# Substitutions in a nanobody against an HTH luxR-type domain-containing protein

Target, an HTH luxR-type domain-containing protein from Erysipelotrichales: MLRMIHCGKTVKQENQEHRRVDLCVEKLSGREWDIIGAIAYGMSNREIAEKMIFTEGTIRNYLSIILEKLQLRDRTQLAIWYLQSGAKLQPTY

Starting nanobody, numbered sequentially like the target: EVQLVESGGGLVQAGDSLRLSCTASGRSLSKQISAWFRQAPGKEREFVSVIISKTRNKDYADSVRGRFSISADSAKNTVYLQMNSLKPEDTAVYYCAVFEFKWKDGHLPPFARVHWGQGTQVTVSS

Predicted complex (target, then binder):
């Protein structure tokens, strides 16, 4: 089942053409969402680890899992995915 | 209250350049993420470029990479999009977007709040 949603919500989506982003949104934990948001903001793994009281190794492991779940290649793509997904859900103009 | 005003759009010929500006009031862009989106007639609004103020990192949609350049001037509270080698396919309304990150009790909301400008029309004739 294909799903497209901003963080914390589920919406059925039938578009399967390129990104599997929709499939992975349902599988993200609240902690994973916090890490994604911090990465999008531009925080380093050290900064995230300090803020969340983790080790840098733990953050690297979370990032690796998140990238695989979202089928993204690196943290820059992850940041852009986050910003684009949020922007699509806020068309308030 | 944030307000974003885009300017610099217009009618140009293929191969020309344009520079778009987005000036913010009510909030400093130095702590925000700024982006450009565009919407062609009958299409969904699509990502064009982003600049992350904290790291100064920039990125671009594949369709504009190498032709467009994003930059910011914090003293003028303005973000720019330099558009070179324009093509008819670049015809769209271009929107400035600013992403507001507000940490609360060590957490971010699911997505950053987005502030949109009114848009500026760019038309590229062949």
């Amino acid at each position: 089942m294909l799903r497209m949603i901003h963080c914390g919500k589920t919406v059925k989506q039938e578009n399967q053409e390129h990104r599997r982003v929709d499939l992975c949104v349902e599988k993200l934990s609240g902690r994973e969402w916090d890490i994604i948001g911090a990465i999008a903001y531009g925080m380093s793994n050290r900064e995230i680890a300090e803020k969340m009281i983790f080790t840098e190794g733990t953050i690297r492991n979370y990032l690796s899992i998140i990238l695989e779940k979202l089928q993204l290649r690196d943290r820059t793509q992850l940041a852009i995915w986050y910003l684009q997904s949020g922007a699509k859900l806020q068309p308030t103009y | 209250e944030v307000q974003l005003v885009e300017s610099g759009g217009g009618l140009v010929q293929a191969g020309d350049s344009l520079r778009l500006s987005c000036t913010a009031s009510g909030r400093s862009l130095s702590k925000q993420i700024s982006a450009w989106f565009r919407q062609a007639p009958g299409k969904e609004r699509e990502f064009v470029s982003v600049i992350i103020s904290k790291t100064r990192n920039k990125d671009y949609a594949d369709s504009v990479r190498g032709r467009f350049s994003i930059s910011a001037d914090s003293a003028k509270n303005t973000v720019y999009l330099q558009m070179n080698s324009l093509k008819p396919e670049d015809t769209a309304v271009y929107y400035c977007a600013v992403f507001e990150f507000k940490w609360k009790d060590g957490h971010l909301p699911p997505f950053a709040r987005v502030h949109w400008g009114q848009g500026t029309q760019v038309t590229v004739s062949s």

All structures and binding effects here are computed and would need confirming by experiment.

## Round 1: Lys54Arg, Trp103Phe, Phe111Pro, Val114Ser

With Lys54Arg, Trp103Phe, Phe111Pro and Val114Ser, predicted binding gets much worse than the starting baseline. No reliable pose emerges. In the baseline, CDR3's Phe111 lies against target Trp33, Tyr82 and Leu89, a hydrophobic surface that proline may be too small to cover.

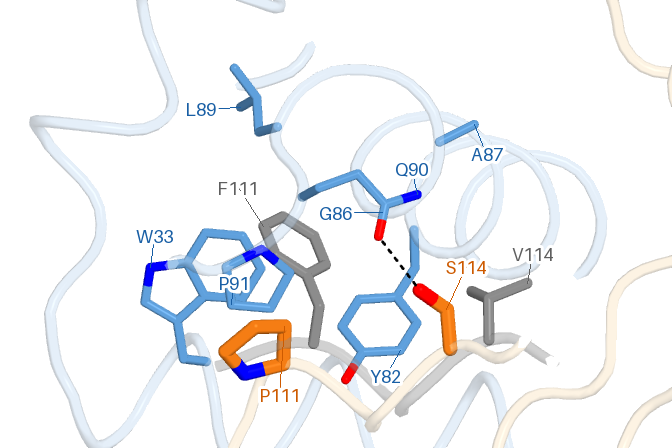
Phe111Pro and Val114Ser near target Trp33, Tyr82 and Gln90, with old side chains gray, new ones orange and target residues blue. Only one of the repeated predictions is pictured each time, with dashes for its possible hydrogen bonds; the text counts only contacts that most of the models share.

## Round 2: Thr55Glu, Arg113Ser, His115Tyr

Thr55Glu, Arg113Ser and His115Tyr greatly weaken predicted binding, leaving the pose uncertain. Only CDR2's Thr55 has a substantial baseline contact, with target Gly42. Glutamate there might be repelled by nearby target Glu47.

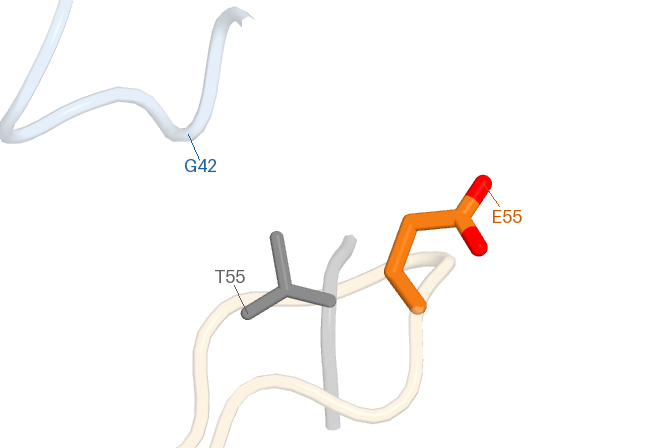
Thr55Glu beside target Gly42.

## Round 3: Lys54Thr, Val114Glu

The change is Lys54Thr with Val114Glu, and the modelled hold is far looser. No pose is trustworthy, but threonine cannot reproduce Lys54's salt bridge to target Glu47, and glutamate brings charge to where Val114 meets target Ala87.

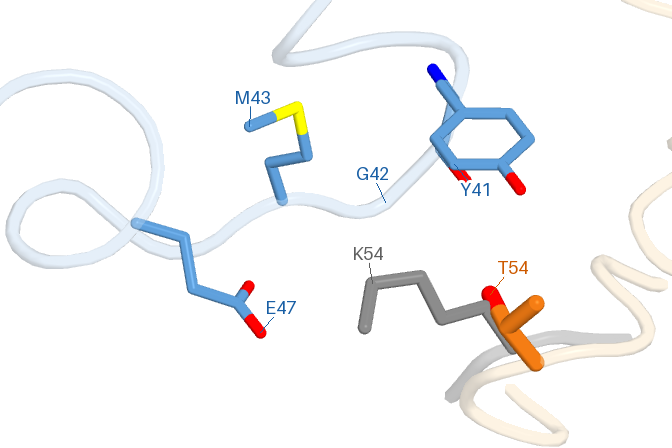
Lys54Thr, overlaid on the baseline pose, near target Tyr41 and Glu47.

## Round 4: Ile33Leu, Leu108Ile, Phe111Tyr

For Ile33Leu, Leu108Ile and Phe111Tyr, predicted binding gets much worse. In the baseline, Ile33 meets target Tyr41 and Leu83, Leu108 meets target Gly37, and Phe111 meets target Tyr82. The substitutions are conservative, and without a dependable pose the loss remains unexplained.

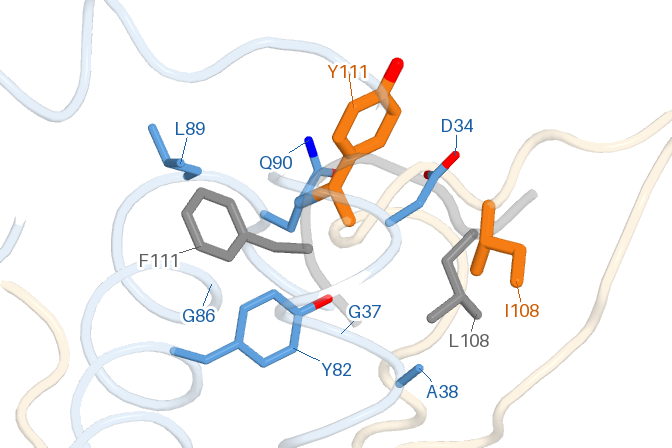
Phe111Tyr and Leu108Ile near target Gly37, Tyr82 and Leu89.

## Round 5: Val50Glu, Lys54Glu, Phe111Tyr, Arg113Phe

Val50Glu, Lys54Glu, Phe111Tyr and Arg113Phe sharply weaken predicted binding. The pose is unresolved, though two clashes of chemistry are plausible: Glu50 replaces a hydrophobic contact with target Ile80, and Glu54 faces the like charge of target Glu47.

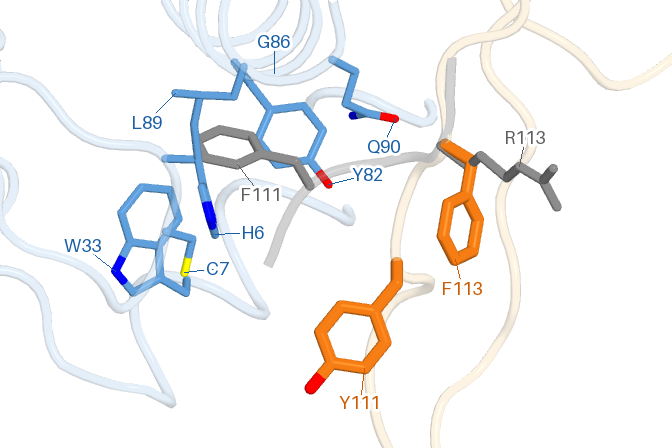
Phe111Tyr and Arg113Phe, overlaid on the baseline pose, near target Trp33, Tyr82 and Gln90.

## Round 6: Val50Phe, Lys54Tyr, Arg113Ser

Under Val50Phe, Lys54Tyr and Arg113Ser, the modelled hold is looser. Phe50 adds target Leu83 to its contacts. Tyr54 hydrogen-bonds to the backbone of target Tyr41 but gives up the salt bridge, while binder Thr55, Phe99 and Phe101 each lose a contact. These losses may together outweigh the gains.

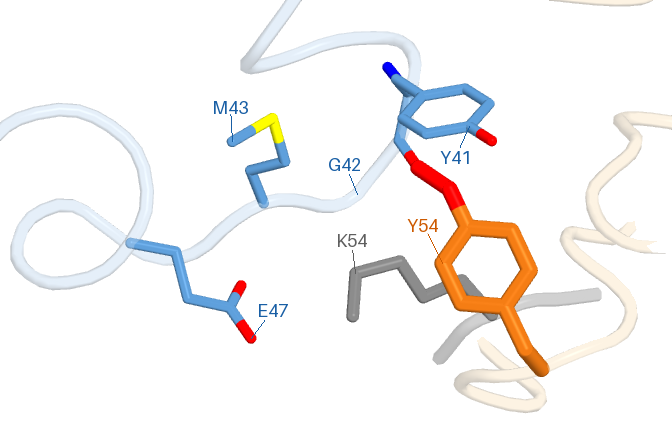
Lys54Tyr near target Tyr41, Met43 and Glu47.

## Round 7: Thr55Lys, His107Lys, Ala112Tyr

With Thr55Lys, His107Lys and Ala112Tyr, predicted binding gets worse. No convincing pose results. The baseline's hydrogen bond from His107 to target Asp34 may be lost, and tyrosine may crowd the spot where Ala112's backbone bonds to target Tyr82 and Gln90.

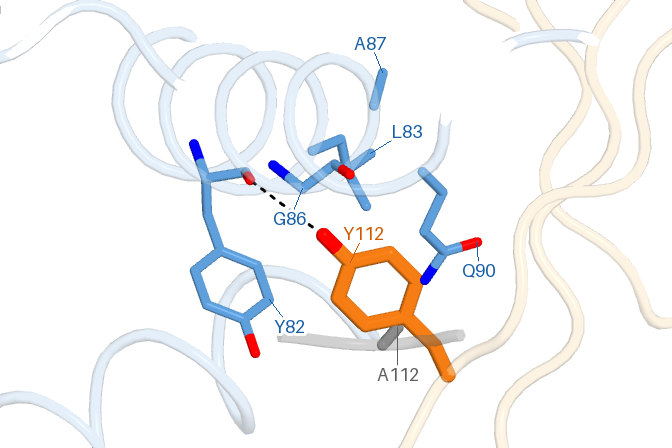
Ala112Tyr near target Tyr82 and Gln90.

## Round 8: Thr55Ala, Phe99Leu, Val114Leu

Thr55Ala, Phe99Leu and Val114Leu weaken predicted binding, and the pose is doubtful. Baseline Phe99 and Val114 both touch target Ala87. Leucine keeps both positions hydrophobic, so shape may matter here.

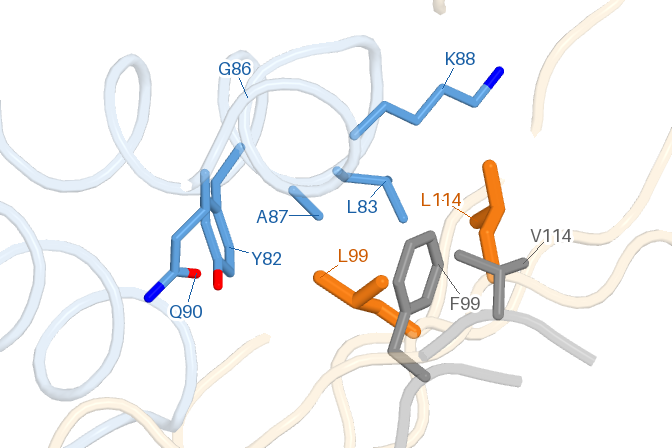
Val114Leu and Phe99Leu near target Leu83, Ala87 and Gln90.

## Round 9: Val50Phe, Asp59Gly

The change is Val50Phe with Asp59Gly, and the modelled hold is about the same. Phe50 spreads from target Ile80 to Ala79 and Leu83, but Gly59 only grazes the target and Lys54 loses its salt bridge. Gains and losses appear to cancel, and the starting design remains the baseline.

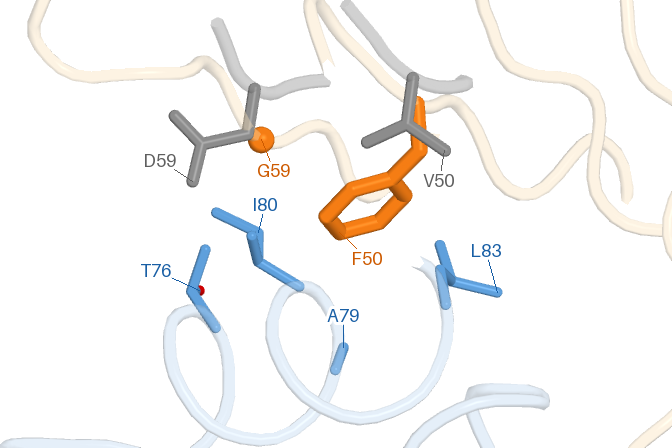
Val50Phe and Asp59Gly near target Thr76, Ile80 and Leu83.

## Round 10: Thr55Asn, Asp59Arg

For Thr55Asn and Asp59Arg, predicted binding gets better. Where threonine merely touched target Gly42, Asn55 hydrogen-bonds to its backbone, the only polar partner a glycine offers. Position 59 shifts from target Ile80 to Thr76 and Ala79, which arginine's longer chain may suit. Both substitutions enter the baseline.

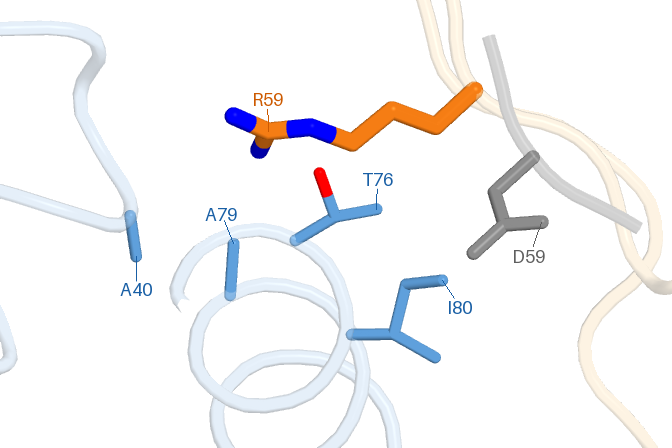
Asp59Arg near target Thr76, Ala79 and Ile80.

## Round 11: Arg59Lys, Gly106Asn, Ala112Pro

Arg59Lys, Gly106Asn and Ala112Pro have essentially no effect on predicted binding. Lys59 adds a hydrogen bond to target Thr76, and Asn106 reaches target Lys51. Pro112, lacking an amide hydrogen, loses alanine's backbone bond to target Tyr82, although binder Pro110 gains one. This seemingly even trade is not kept.

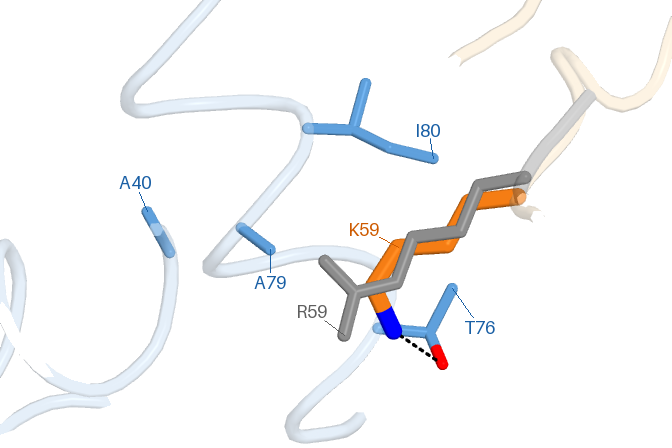
Arg59Lys near target Thr76, Ala79 and Ile80.

## Round 12: Ile33Leu, Phe101Arg, Pro109Asp, Val114Thr

Under Ile33Leu, Phe101Arg, Pro109Asp and Val114Thr, the modelled hold is far looser. No credible pose remains. One suspect is arginine's charge in the largely nonpolar site that Phe101 occupies, among target Gly37, Ala40, Tyr41 and Tyr82.

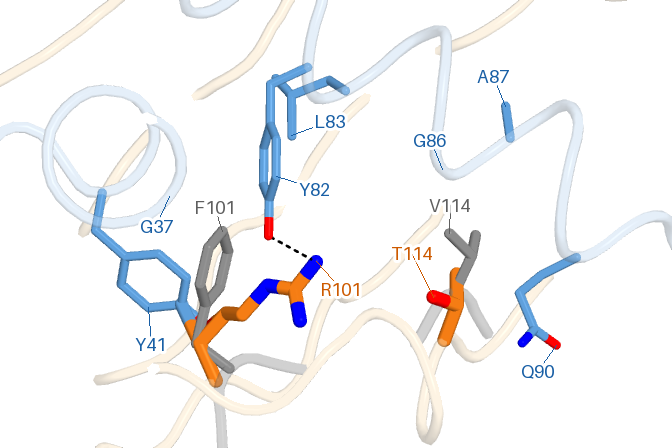
Phe101Arg and Val114Thr near target Tyr41, Tyr82 and Gln90.

## Round 13: Lys31Tyr, Ile52Gln, Trp103Phe, Pro110Gln

With Lys31Tyr, Ile52Gln, Trp103Phe and Pro110Gln, predicted binding gets better. Gln52 keeps isoleucine's contact with target Gly42, and its amide adds hydrogen bonds to the backbone of target Ile39 and Ala40, a plausible source of the gain. Position 103 moves from target Ala38 and Lys51 to Tyr41, while Tyr31 and Gln110 make only glancing contacts. All four join the baseline.

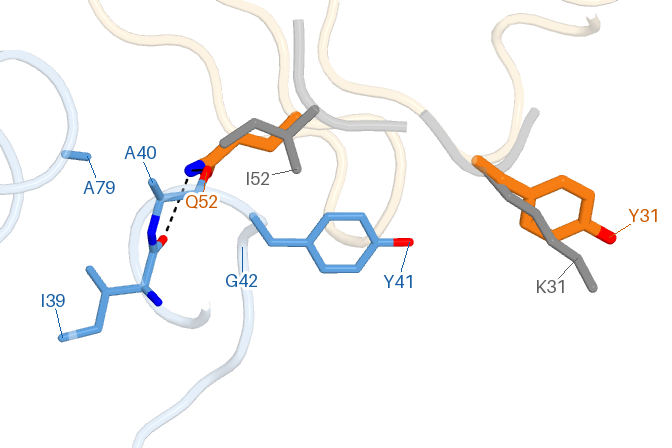
Ile52Gln and Lys31Tyr near target Ile39, Ala40 and Tyr41.

## Round 14: Lys54Arg, Leu108Pro, Ala112Pro

Lys54Arg, Leu108Pro and Ala112Pro greatly weaken predicted binding. Arg54 preserves lysine's contacts, and Pro112 gains some with target Tyr82 and Gln90. Baseline Leu108, however, nestles among target Asp34, Ile35, Ala38, Met43, Ile48, Lys51 and Met52, and proline retains only Asp34. Vacating this mostly hydrophobic pocket is the likeliest cause.

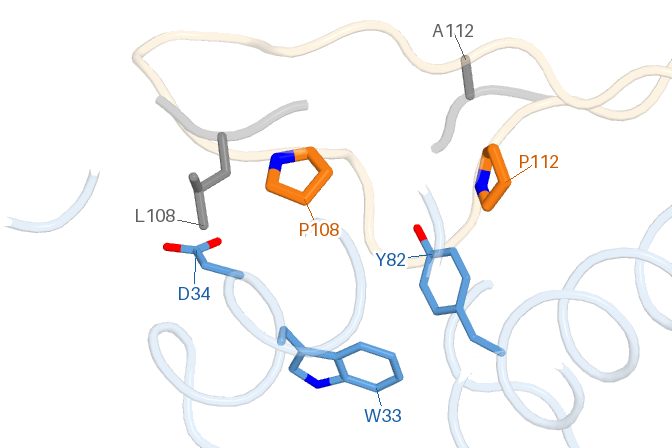
Leu108Pro and Ala112Pro near target Trp33, Asp34 and Tyr82, with the old binder overlaid on the new pose.

## Round 15: Phe101Tyr, Phe103Ile, His107Gln, Pro109Thr

The change is Phe101Tyr, Phe103Ile, His107Gln and Pro109Thr, and the modelled hold is far looser. Baseline Phe101, Phe103 and Pro109 all lie against target Tyr41. Altering them together may disrupt that cluster of rings, though no firm pose confirms it.

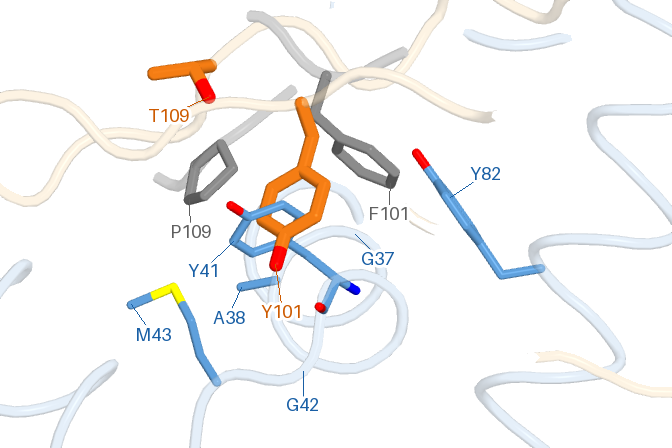
Pro109Thr and Phe101Tyr, overlaid on the baseline pose, near target Tyr41 and Met43.

## Round 16: Tyr31Val, Lys54Tyr, Arg113Glu

For Tyr31Val, Lys54Tyr and Arg113Glu, predicted binding stays roughly where it was. Tyr54 replaces the salt bridge to target Glu47 with a hydrogen bond and adds contact with target Gly42, suggesting that positive charge is dispensable here. Positions 31 and 113 remain peripheral. The baseline stands.

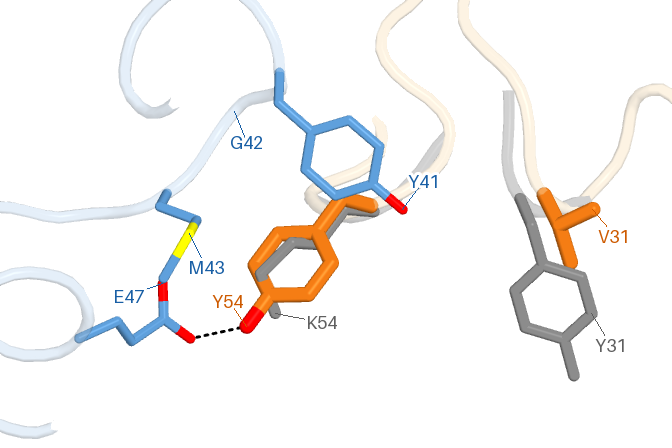
Lys54Tyr and Tyr31Val near target Tyr41, Gly42 and Glu47.

## Round 17: Ile33Thr, Arg59Lys, Arg113Lys

Ile33Thr, Arg59Lys and Arg113Lys improve predicted binding. Thr33 gives up isoleucine's contacts with target Tyr41 and Leu83, yet binder Ser53 and Lys54 gain backbone hydrogen bonds with that tyrosine, perhaps because CDR2 can settle closer. Lys59 keeps the hydrogen bond to target Thr76 and adds contact with Ala79, while Lys113 only brushes target Gln90. All three carry forward.

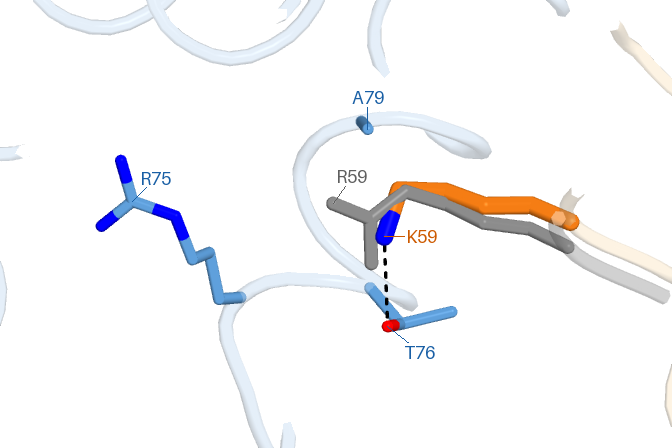
Arg59Lys near target Arg75, Thr76 and Ala79.

## Round 18: Thr33Pro, Lys54Arg, Asp105His

Under Thr33Pro, Lys54Arg and Asp105His, the modelled hold is tighter. Pro33 restores a nonpolar CDR1 contact with target Tyr41, and Arg54 forms the salt bridge to target Glu47 that lysine lacks in the baseline. These may outweigh Ser53's lost contacts. Position 105 stays clear of the target. All three are kept.

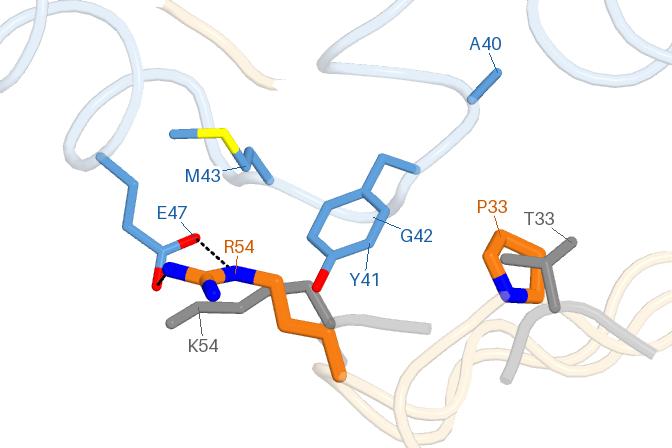
Lys54Arg and Thr33Pro near target Tyr41, Met43 and Glu47.

## The resulting design

The best design overall comes from round 18. It has a confidently modelled interface and is predicted to bind far better than the start.

Its sequence: EVQLVESGGGLVQAGDSLRLSCTASGRSLSYQPSAWFRQAPGKEREFVSVIQSRNRNKKYADSVRGRFSISADSAKNTVYLQMNSLKPEDTAVYYCAVFEFKFKHGHLPQFAKVHWGQGTQVTVSS

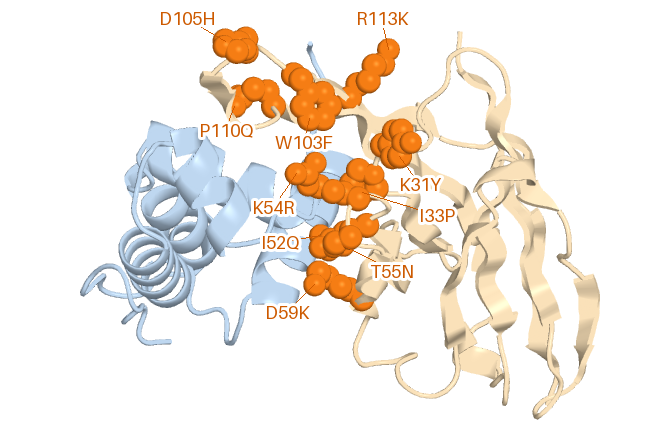
The whole final complex, with the target pale blue, the binder pale orange and side chains that differ from the start as orange spheres.

## What the target wants

Because every round combines substitutions, individual roles are inferred. The predictions favor nonpolar rings around target Tyr41, supplied by binder Pro33, Phe101, Phe103 and Pro109, and leucine at binder position 108 in the pocket lined by target Ile35, Met43, Ile48 and Met52. Binder Phe47, Val50, Phe99 and Phe111 provide hydrophobic cover for the target helix bearing Ile80, Tyr82 and Leu83.

In CDR2, the predictions favor amides at 52 and 55 that bond to the target backbone at Ile39, Ala40 and Gly42. They also favor arginine or lysine at 54, facing target Glu47, with tyrosine sometimes tolerated, and a long basic side chain at 59 beside target Thr76.

The substitutions to avoid, on these predictions, are proline at binder positions 108 and 111, charge at 50 and 101, and glutamate at 54 and 55.